Substitutions in a nanobody against a Paracoccaceae DUF3305 domain-containing protein

Target sequence: MSAHPPIPVAVIARSWPPATKWGARVLQPALLMMPAPPLPPRSLMSRSESGVETWFMGVHQLQLHPGDAANLRANLAMSPPSLWVSLSHAEDPEKAELHLVTADPFEGEAMATDPGLRVERLPMPEVLIAHIAEFAALFPEEERFLKKRRSGIEAEDPSLSAPRILPGGHRPGQRRTEAEVAKLTPAGLPRSQRVQR

Starting nanobody, numbered sequentially along the chain: DVQLVESGGGVVQPGGSLRLSCVASGYTISDDTVGWYRQAPGKEREKVAHILSSGTTIYADSAKGRFTISRDESKNTVYLQMNSLRPEDTAAYYCRAINLRLAALYWGQGTLVTVSS

Co-folded model of the target and the binder:
Amino acid sequence: MSAHPPIPVAVIARSWPPATKWGARVLQPALLMMPAPPLPPRSLMSRSESGVETWFMGVHQLQLHPGDAANLRANLAMSPPSLWVSLSHAEDPEKAELHLVTADPFEGEAMATDPGLRVERLPMPEVLIAHIAEFAALFPEEERFLKKRRSGIEAEDPSLSAPRILPGGHRPGQRRTEAEVAKLTPAGLPRSQRVQR
Amino acid sequence: DVQLVESGGGVVQPGGSLRLSCVASGYTISDDTVGWYRQAPGKEREKVAHILSSGTTIYADSAKGRFTISRDESKNTVYLQMNSLRPEDTAAYYCRAINLRLAALYWGQGTLVTVSS
């Protein structure tokens, strides 16, 4: 099995009036949408009474690779599972643009150390949590060091907590995998270690 | 108006077989990842079997060798063939579809399977 088809993820950013007249309007990633609104990239969506602007920044084609399965499982175990979203040139509204959306926490943290990028960690959409859980299950590693304390049950997929669309006596379940493809490629490098203070 | 409707549950003796069906209406299920889940009284729900949009199948350890998940695109249906049933397979069985294009998770209302000893 090779990589899945790319998954389109729309990014919404906000900016605030500058604190001084010489300050810049800085765009910050604020939320993710699936599916994307039918707008061109870098479209103003709204402006509040206080001058907060909401912008559609564009669509990023999220790619999932088999070699990242362990990192994706680490993400799914977070509270909450997240996507890292970065903008380049966020302090210049005329040049600001969507740079990357990633589900890999190592790649996300590396971006956060790049002074040219504005990075935010945003909650992952529920449908994507479910999808990434199924994708990661295709590529089990021998999890020699994992602490799956429940009898062979993976980290809980938050999308399984309750069916929010269809009421009744329905229940999500948990899954296990016996994917036949076992070969892993090296995890992405460079893994820039952030300078901790 | 999207619905998933499970059917095919019932009462069987140990060693018997049942085929569950999950029929989609209001959209085409063919590109979805579809899973079967079950929940016995007083227990947490658990994954049983999944079929991905690629056609790849994944089974829980408790289902391997006994259950087969399949998709019939012409009938907009996903099946779970359950053979060699045991009393511990007694549960409500639910299907779930993951549709990335519509950004939606769909659940059926469930079908009851009872394996009486």

All structures and effects here are computer predictions, and no binding was measured.

Round 1. Ile58→Val shortens a CDR2 side chain that rests against the target's Leu138. Computed binding is essentially unchanged, so the starting design remains the parent sequence. The pose shifts and valine only grazes Leu138, suggesting that close packing here is not critical.

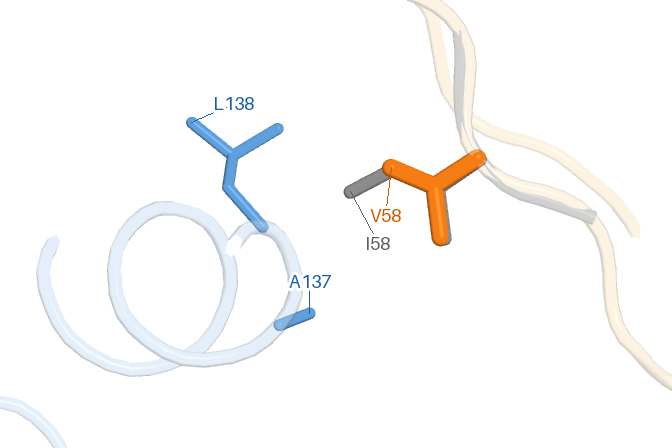
Ile58→Val beside the target's Ala137 and Leu138, with the old side chain gray, the new one orange and target residues blue. Each close-up shows one of several predicted models, with close polar atoms joined by dashes; only those that persist from model to model count as bonds in the text.

Round 2. Asn99→His replaces a CDR3 residue that just brushes the target's Val127. The modelled interface deteriorates sharply, and asparagine stays. No reliable pose emerges, and such a faint original contact does not explain the loss. Asparagine may help shape the loop.

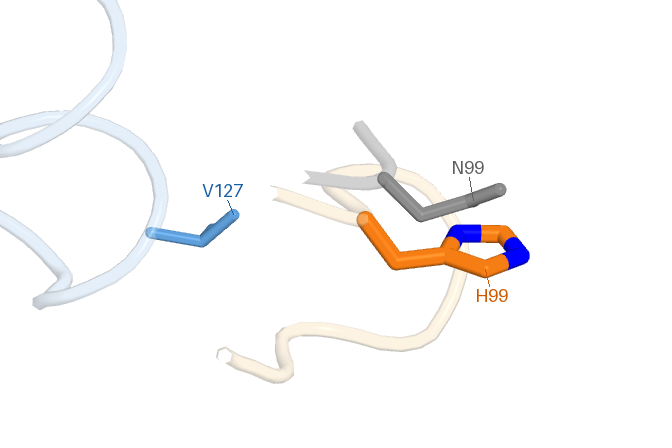
Asn99→His overlaid on the parent's pose, near the target's Val127.

Round 3. Ile58→Leu + Ala103→Arg alters the CDR2 contact with the target's Leu138 and a CDR3 contact with its Met34. This variant is expected to be a much weaker binder and is dropped. It cannot be placed with confidence. A long, charged arginine could be hard to fit beside Met34, but the two effects cannot be separated.

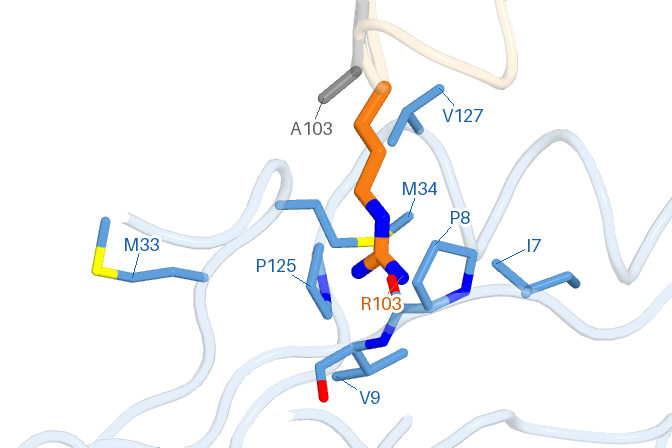
Ala103→Arg overlaid on the parent's pose, near target residues including Met33, Met34, Pro125 and Val127.

Round 4. Ala103→Gly removes the methyl group lying against the target's Met34. Computed binding goes up greatly, and this becomes the parent sequence. In the shifted pose, glycine makes only light contact with Met34, Pro35 and Val127. Less bulk, or more backbone freedom, probably lets CDR3 settle better against the target.

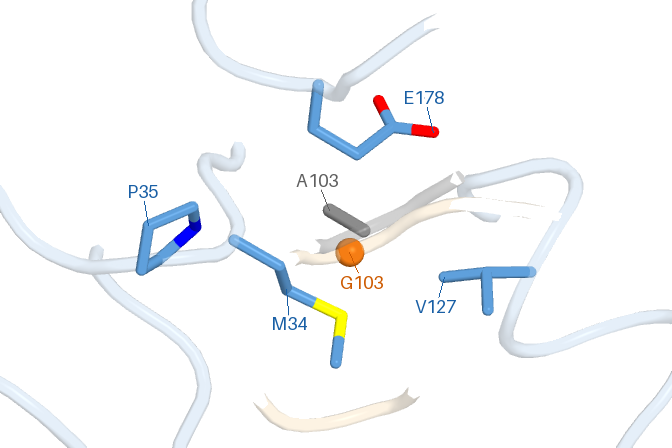
Ala103→Gly with the target's Met34, Pro35, Val127 and Glu178.

Round 5. Leu52→Phe puts an aromatic ring where CDR2 meets the target's Leu138. The modelled interface improves, and phenylalanine is carried forward. The pose adjusts, with the ring lying against Glu134, Phe135 and Leu138, while the nanobody's Thr33 loses its packing against Glu134. The broader side chain likely covers more of this helix's nonpolar surface.

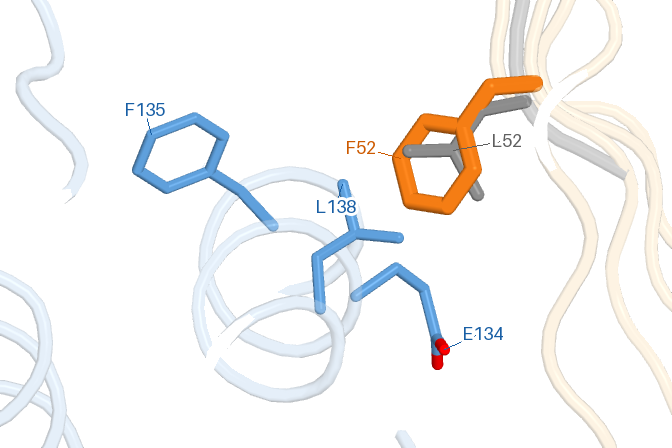
Leu52→Phe against the target's Glu134, Phe135 and Leu138.

Round 6. Leu105→Thr changes a CDR3 residue nestled against the target's Glu126, Val127 and Ala130. Computed binding goes down steeply, so leucine stays. The prediction settles on no dependable pose. Threonine is shorter, more polar and branched next to the backbone, and probably cannot reproduce leucine's fit against the helix.

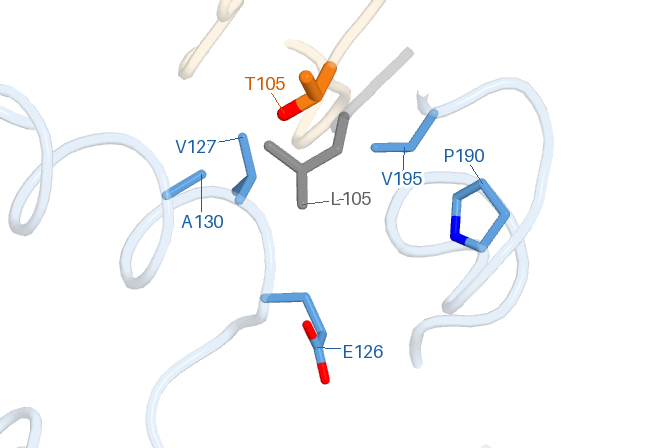
Leu105→Thr overlaid on the parent, with target residues including Glu126, Val127 and Ala130.

Round 7. His50→Asn + Ser54→Asn changes two CDR2 residues. His50 packs against the target's Glu134 and hydrogen-bonds to it, while Ser54 has no consistent partner. The result is expected to be a stronger binder, and both substitutions join the parent sequence. In the new pose, Asn50 keeps the packing without the hydrogen bond, and Asn54 reaches the target's Met1. That added contact may help, though neither substitution is tested alone.

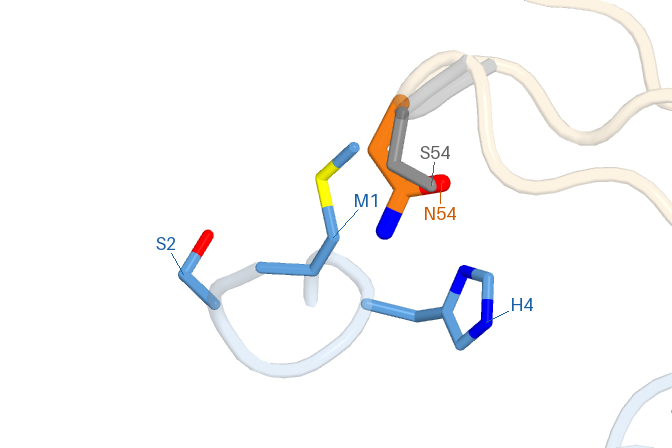
Ser54→Asn near the target's Met1, Ser2 and His4.

Round 8. Thr33→Ser + Phe52→Tyr removes a methyl from a CDR1 residue that skims the target's His131 and Glu134, and adds a hydroxyl to the ring contacting its Glu134, Phe135 and Leu138. The modelled interface deteriorates badly, and neither is kept. With no trustworthy pose, the contacts cannot show which change matters, or whether it takes both.

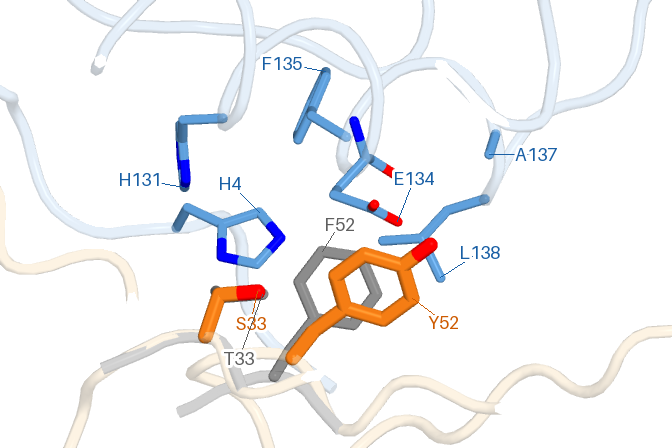
Thr33→Ser + Phe52→Tyr overlaid on the parent's pose, near target residues including His131, Glu134, Phe135 and Leu138.

Round 9. Asn50→His + Ile58→Asn restores histidine at a position facing the target's Glu134 and makes the residue on its Ala137 and Leu138 polar. Computed binding holds about level, and the parent sequence stands. As the pose shifts, His50 regains the hydrogen bond, the nanobody's Lys47 packs against Glu134, and Asn58 packs against Leu138 only. Both positions seem tolerant, although a gain and a loss could be cancelling.

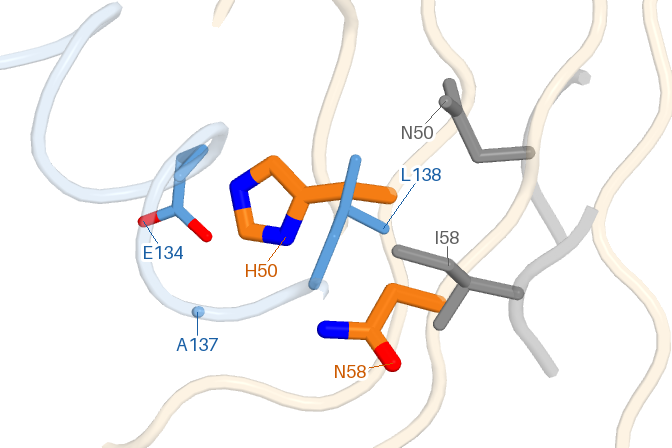
Asn50→His + Ile58→Asn with the target's Glu134, Ala137 and Leu138.

Round 10. Leu100→Glu brings a negative charge to a CDR3 position lying against the target's Ile7 and His131. Down goes computed binding, by a wide margin, and leucine is retained. Glutamate keeps both contacts and even hydrogen-bonds to His131. However, the pose moves, the nanobody's Phe52 loses the target's Phe135, and Asn50 trades packing against Glu134 for a hydrogen bond. Stripping water from a carboxylate beside nonpolar Ile7 probably costs more than the new bonds repay.

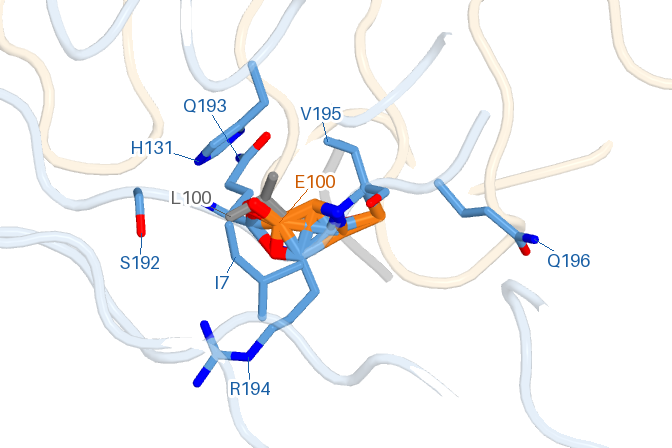
Leu100→Glu with target residues including Ile7, His131 and Arg194.

Round 11. Leu102→Asn makes a CDR3 residue polar where it lightly touches the target's Met34 and Pro35. The modelled interface is about as good as before, and the parent sequence is unchanged. Asparagine keeps those faint contacts, and in the shifted pose the nanobody's Asn50 hydrogen-bonds to the target's Glu134. Position 102 apparently need not be hydrophobic.

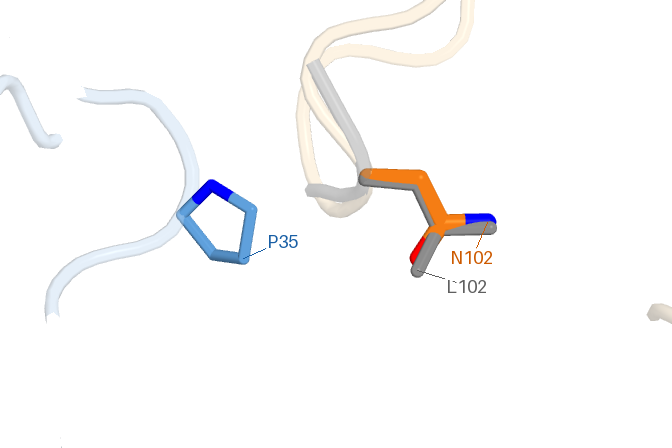
Leu102→Asn beside the target's Pro35.

Round 12. Leu102→Ile tries an isomer at the same glancing contact with the target's Met34 and Pro35. This one is expected to be a weaker binder and is set aside. The pose moves but the light contacts persist, so they do not explain the drop. Isoleucine branches nearer the backbone than leucine or asparagine, which may suit the loop less well.

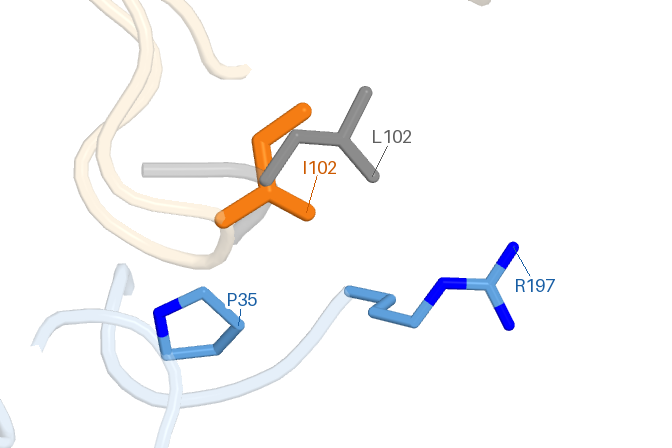
Leu102→Ile near the target's Pro35 and Arg197.

Round 13. Phe52→Tyr + Tyr106→Phe adds a hydroxyl to the ring on the target's Glu134, Phe135 and Leu138, and removes one from a CDR3 residue with no lasting target contact. Computed binding hardly moves, and the pair is not adopted. In a shifted pose, Tyr52 hydrogen-bonds to Glu134's side chain and backbone and packs against Glu134 and Leu138, but no longer Phe135. The nanobody's Thr33 now packs against Glu134, Asn50 switches from packing to hydrogen bonding there, and Ile58 loses the target's Ala137. Tyrosine can evidently be accommodated, which casts suspicion on Thr33→Ser in round 8 without proving it responsible.

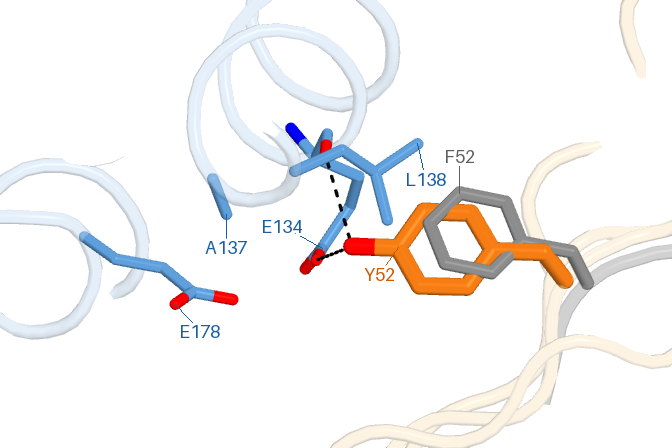
Phe52→Tyr with the target's Glu134, Ala137, Leu138 and Glu178.

Round 14. Asn50→Ala + Gly103→His trims the CDR2 residue against the target's Glu134 and enlarges the CDR3 residue skimming its Met34, Pro35 and Val127. The modelled interface deteriorates severely, so both are discarded. Ala50 scarcely reaches Glu134, while His103 presses against Met34 and Val127. The nanobody shifts: its Thr33 and Tyr37 gain packing against the target's Glu134 and Leu160, respectively, but its Phe52 loses Phe135 and its Ile58 loses packing against Leu138. Crowding at 103 would fit rounds 3 and 4, though Ala50 may also contribute.

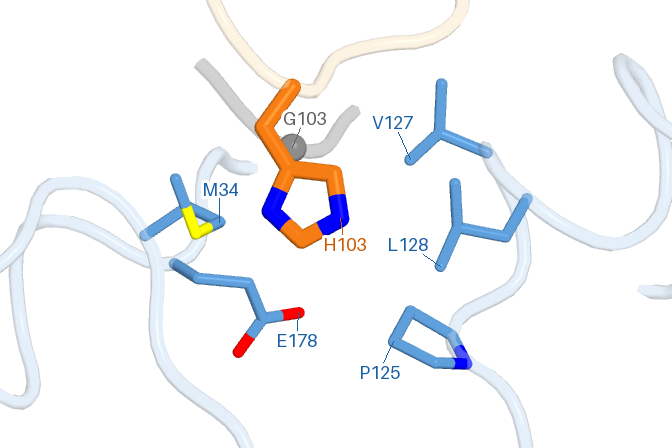
Gly103→His among the target's Met34, Pro125, Val127, Leu128 and Glu178.

Round 15. Leu100→Ser + Leu105→Val shrinks two CDR3 leucines, the first contacting the target's Ile7 and His131, the second its Glu126, Val127 and Ala130. A far weaker binder is expected, and both leucines stay. No convincing pose is found. Lost nonpolar packing is the likely cause, in line with rounds 6 and 10, but each substitution's share is unknown.

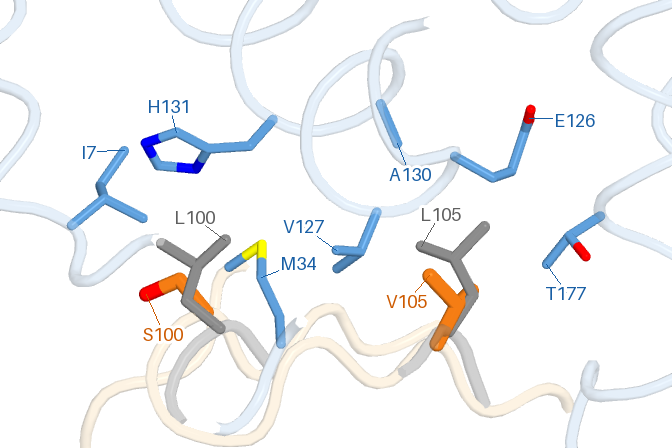
Leu100→Ser + Leu105→Val overlaid on the parent's pose, near target residues including Ile7, Val127, Ala130 and His131.

The best design comes from round 7 and carries His50→Asn + Leu52→Phe + Ser54→Asn + Ala103→Gly. Its interface is confidently modelled, and it is expected to be a much stronger binder than the starting nanobody.

Final sequence: DVQLVESGGGVVQPGGSLRLSCVASGYTISDDTVGWYRQAPGKEREKVANIFSNGTTIYADSAKGRFTISRDESKNTVYLQMNSLRPEDTAAYYCRAINLRLGALYWGQGTLVTVSS

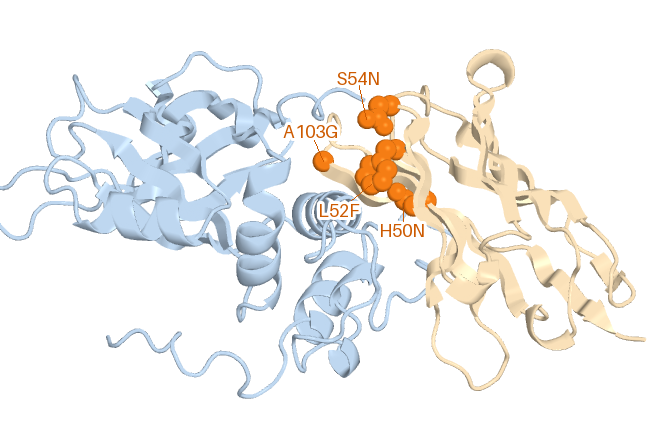
The final complex, with the target pale blue, the nanobody pale orange and side chains that differ from the start as orange spheres.

The predictions favor a binder that covers the target's helical surface from Glu126 to Leu138 with mostly nonpolar side chains. From CDR3, Leu105 lies on the target's Glu126, Val127 and Ala130, Ile98 on Ala130 and His131, and Leu100 on Ile7 and His131. From CDR2, an aromatic ring at 52 covers the target's Glu134, Phe135 and Leu138, flanked by the nanobody's Thr56 and a more forgiving position 58.

The polar center is the target's Glu134. It forms salt bridges with the nanobody's Lys47 and Arg96 and a hydrogen bond with Tyr37, none of which was varied. Asparagine or histidine appears to suit the nanobody's position 50 beside it, and Asn54 adds a contact with the target's Met1.

Within CDR3, the predictions favor glycine at 103 and disfavor a negative charge at 100, shortening Leu105, histidine at 99 and isoleucine at 102. Bulk at 103 also looks risky, though it was tried only in pairs. Extra hydrogen bonds do not reliably raise computed binding, so preserving the nonpolar fit comes first.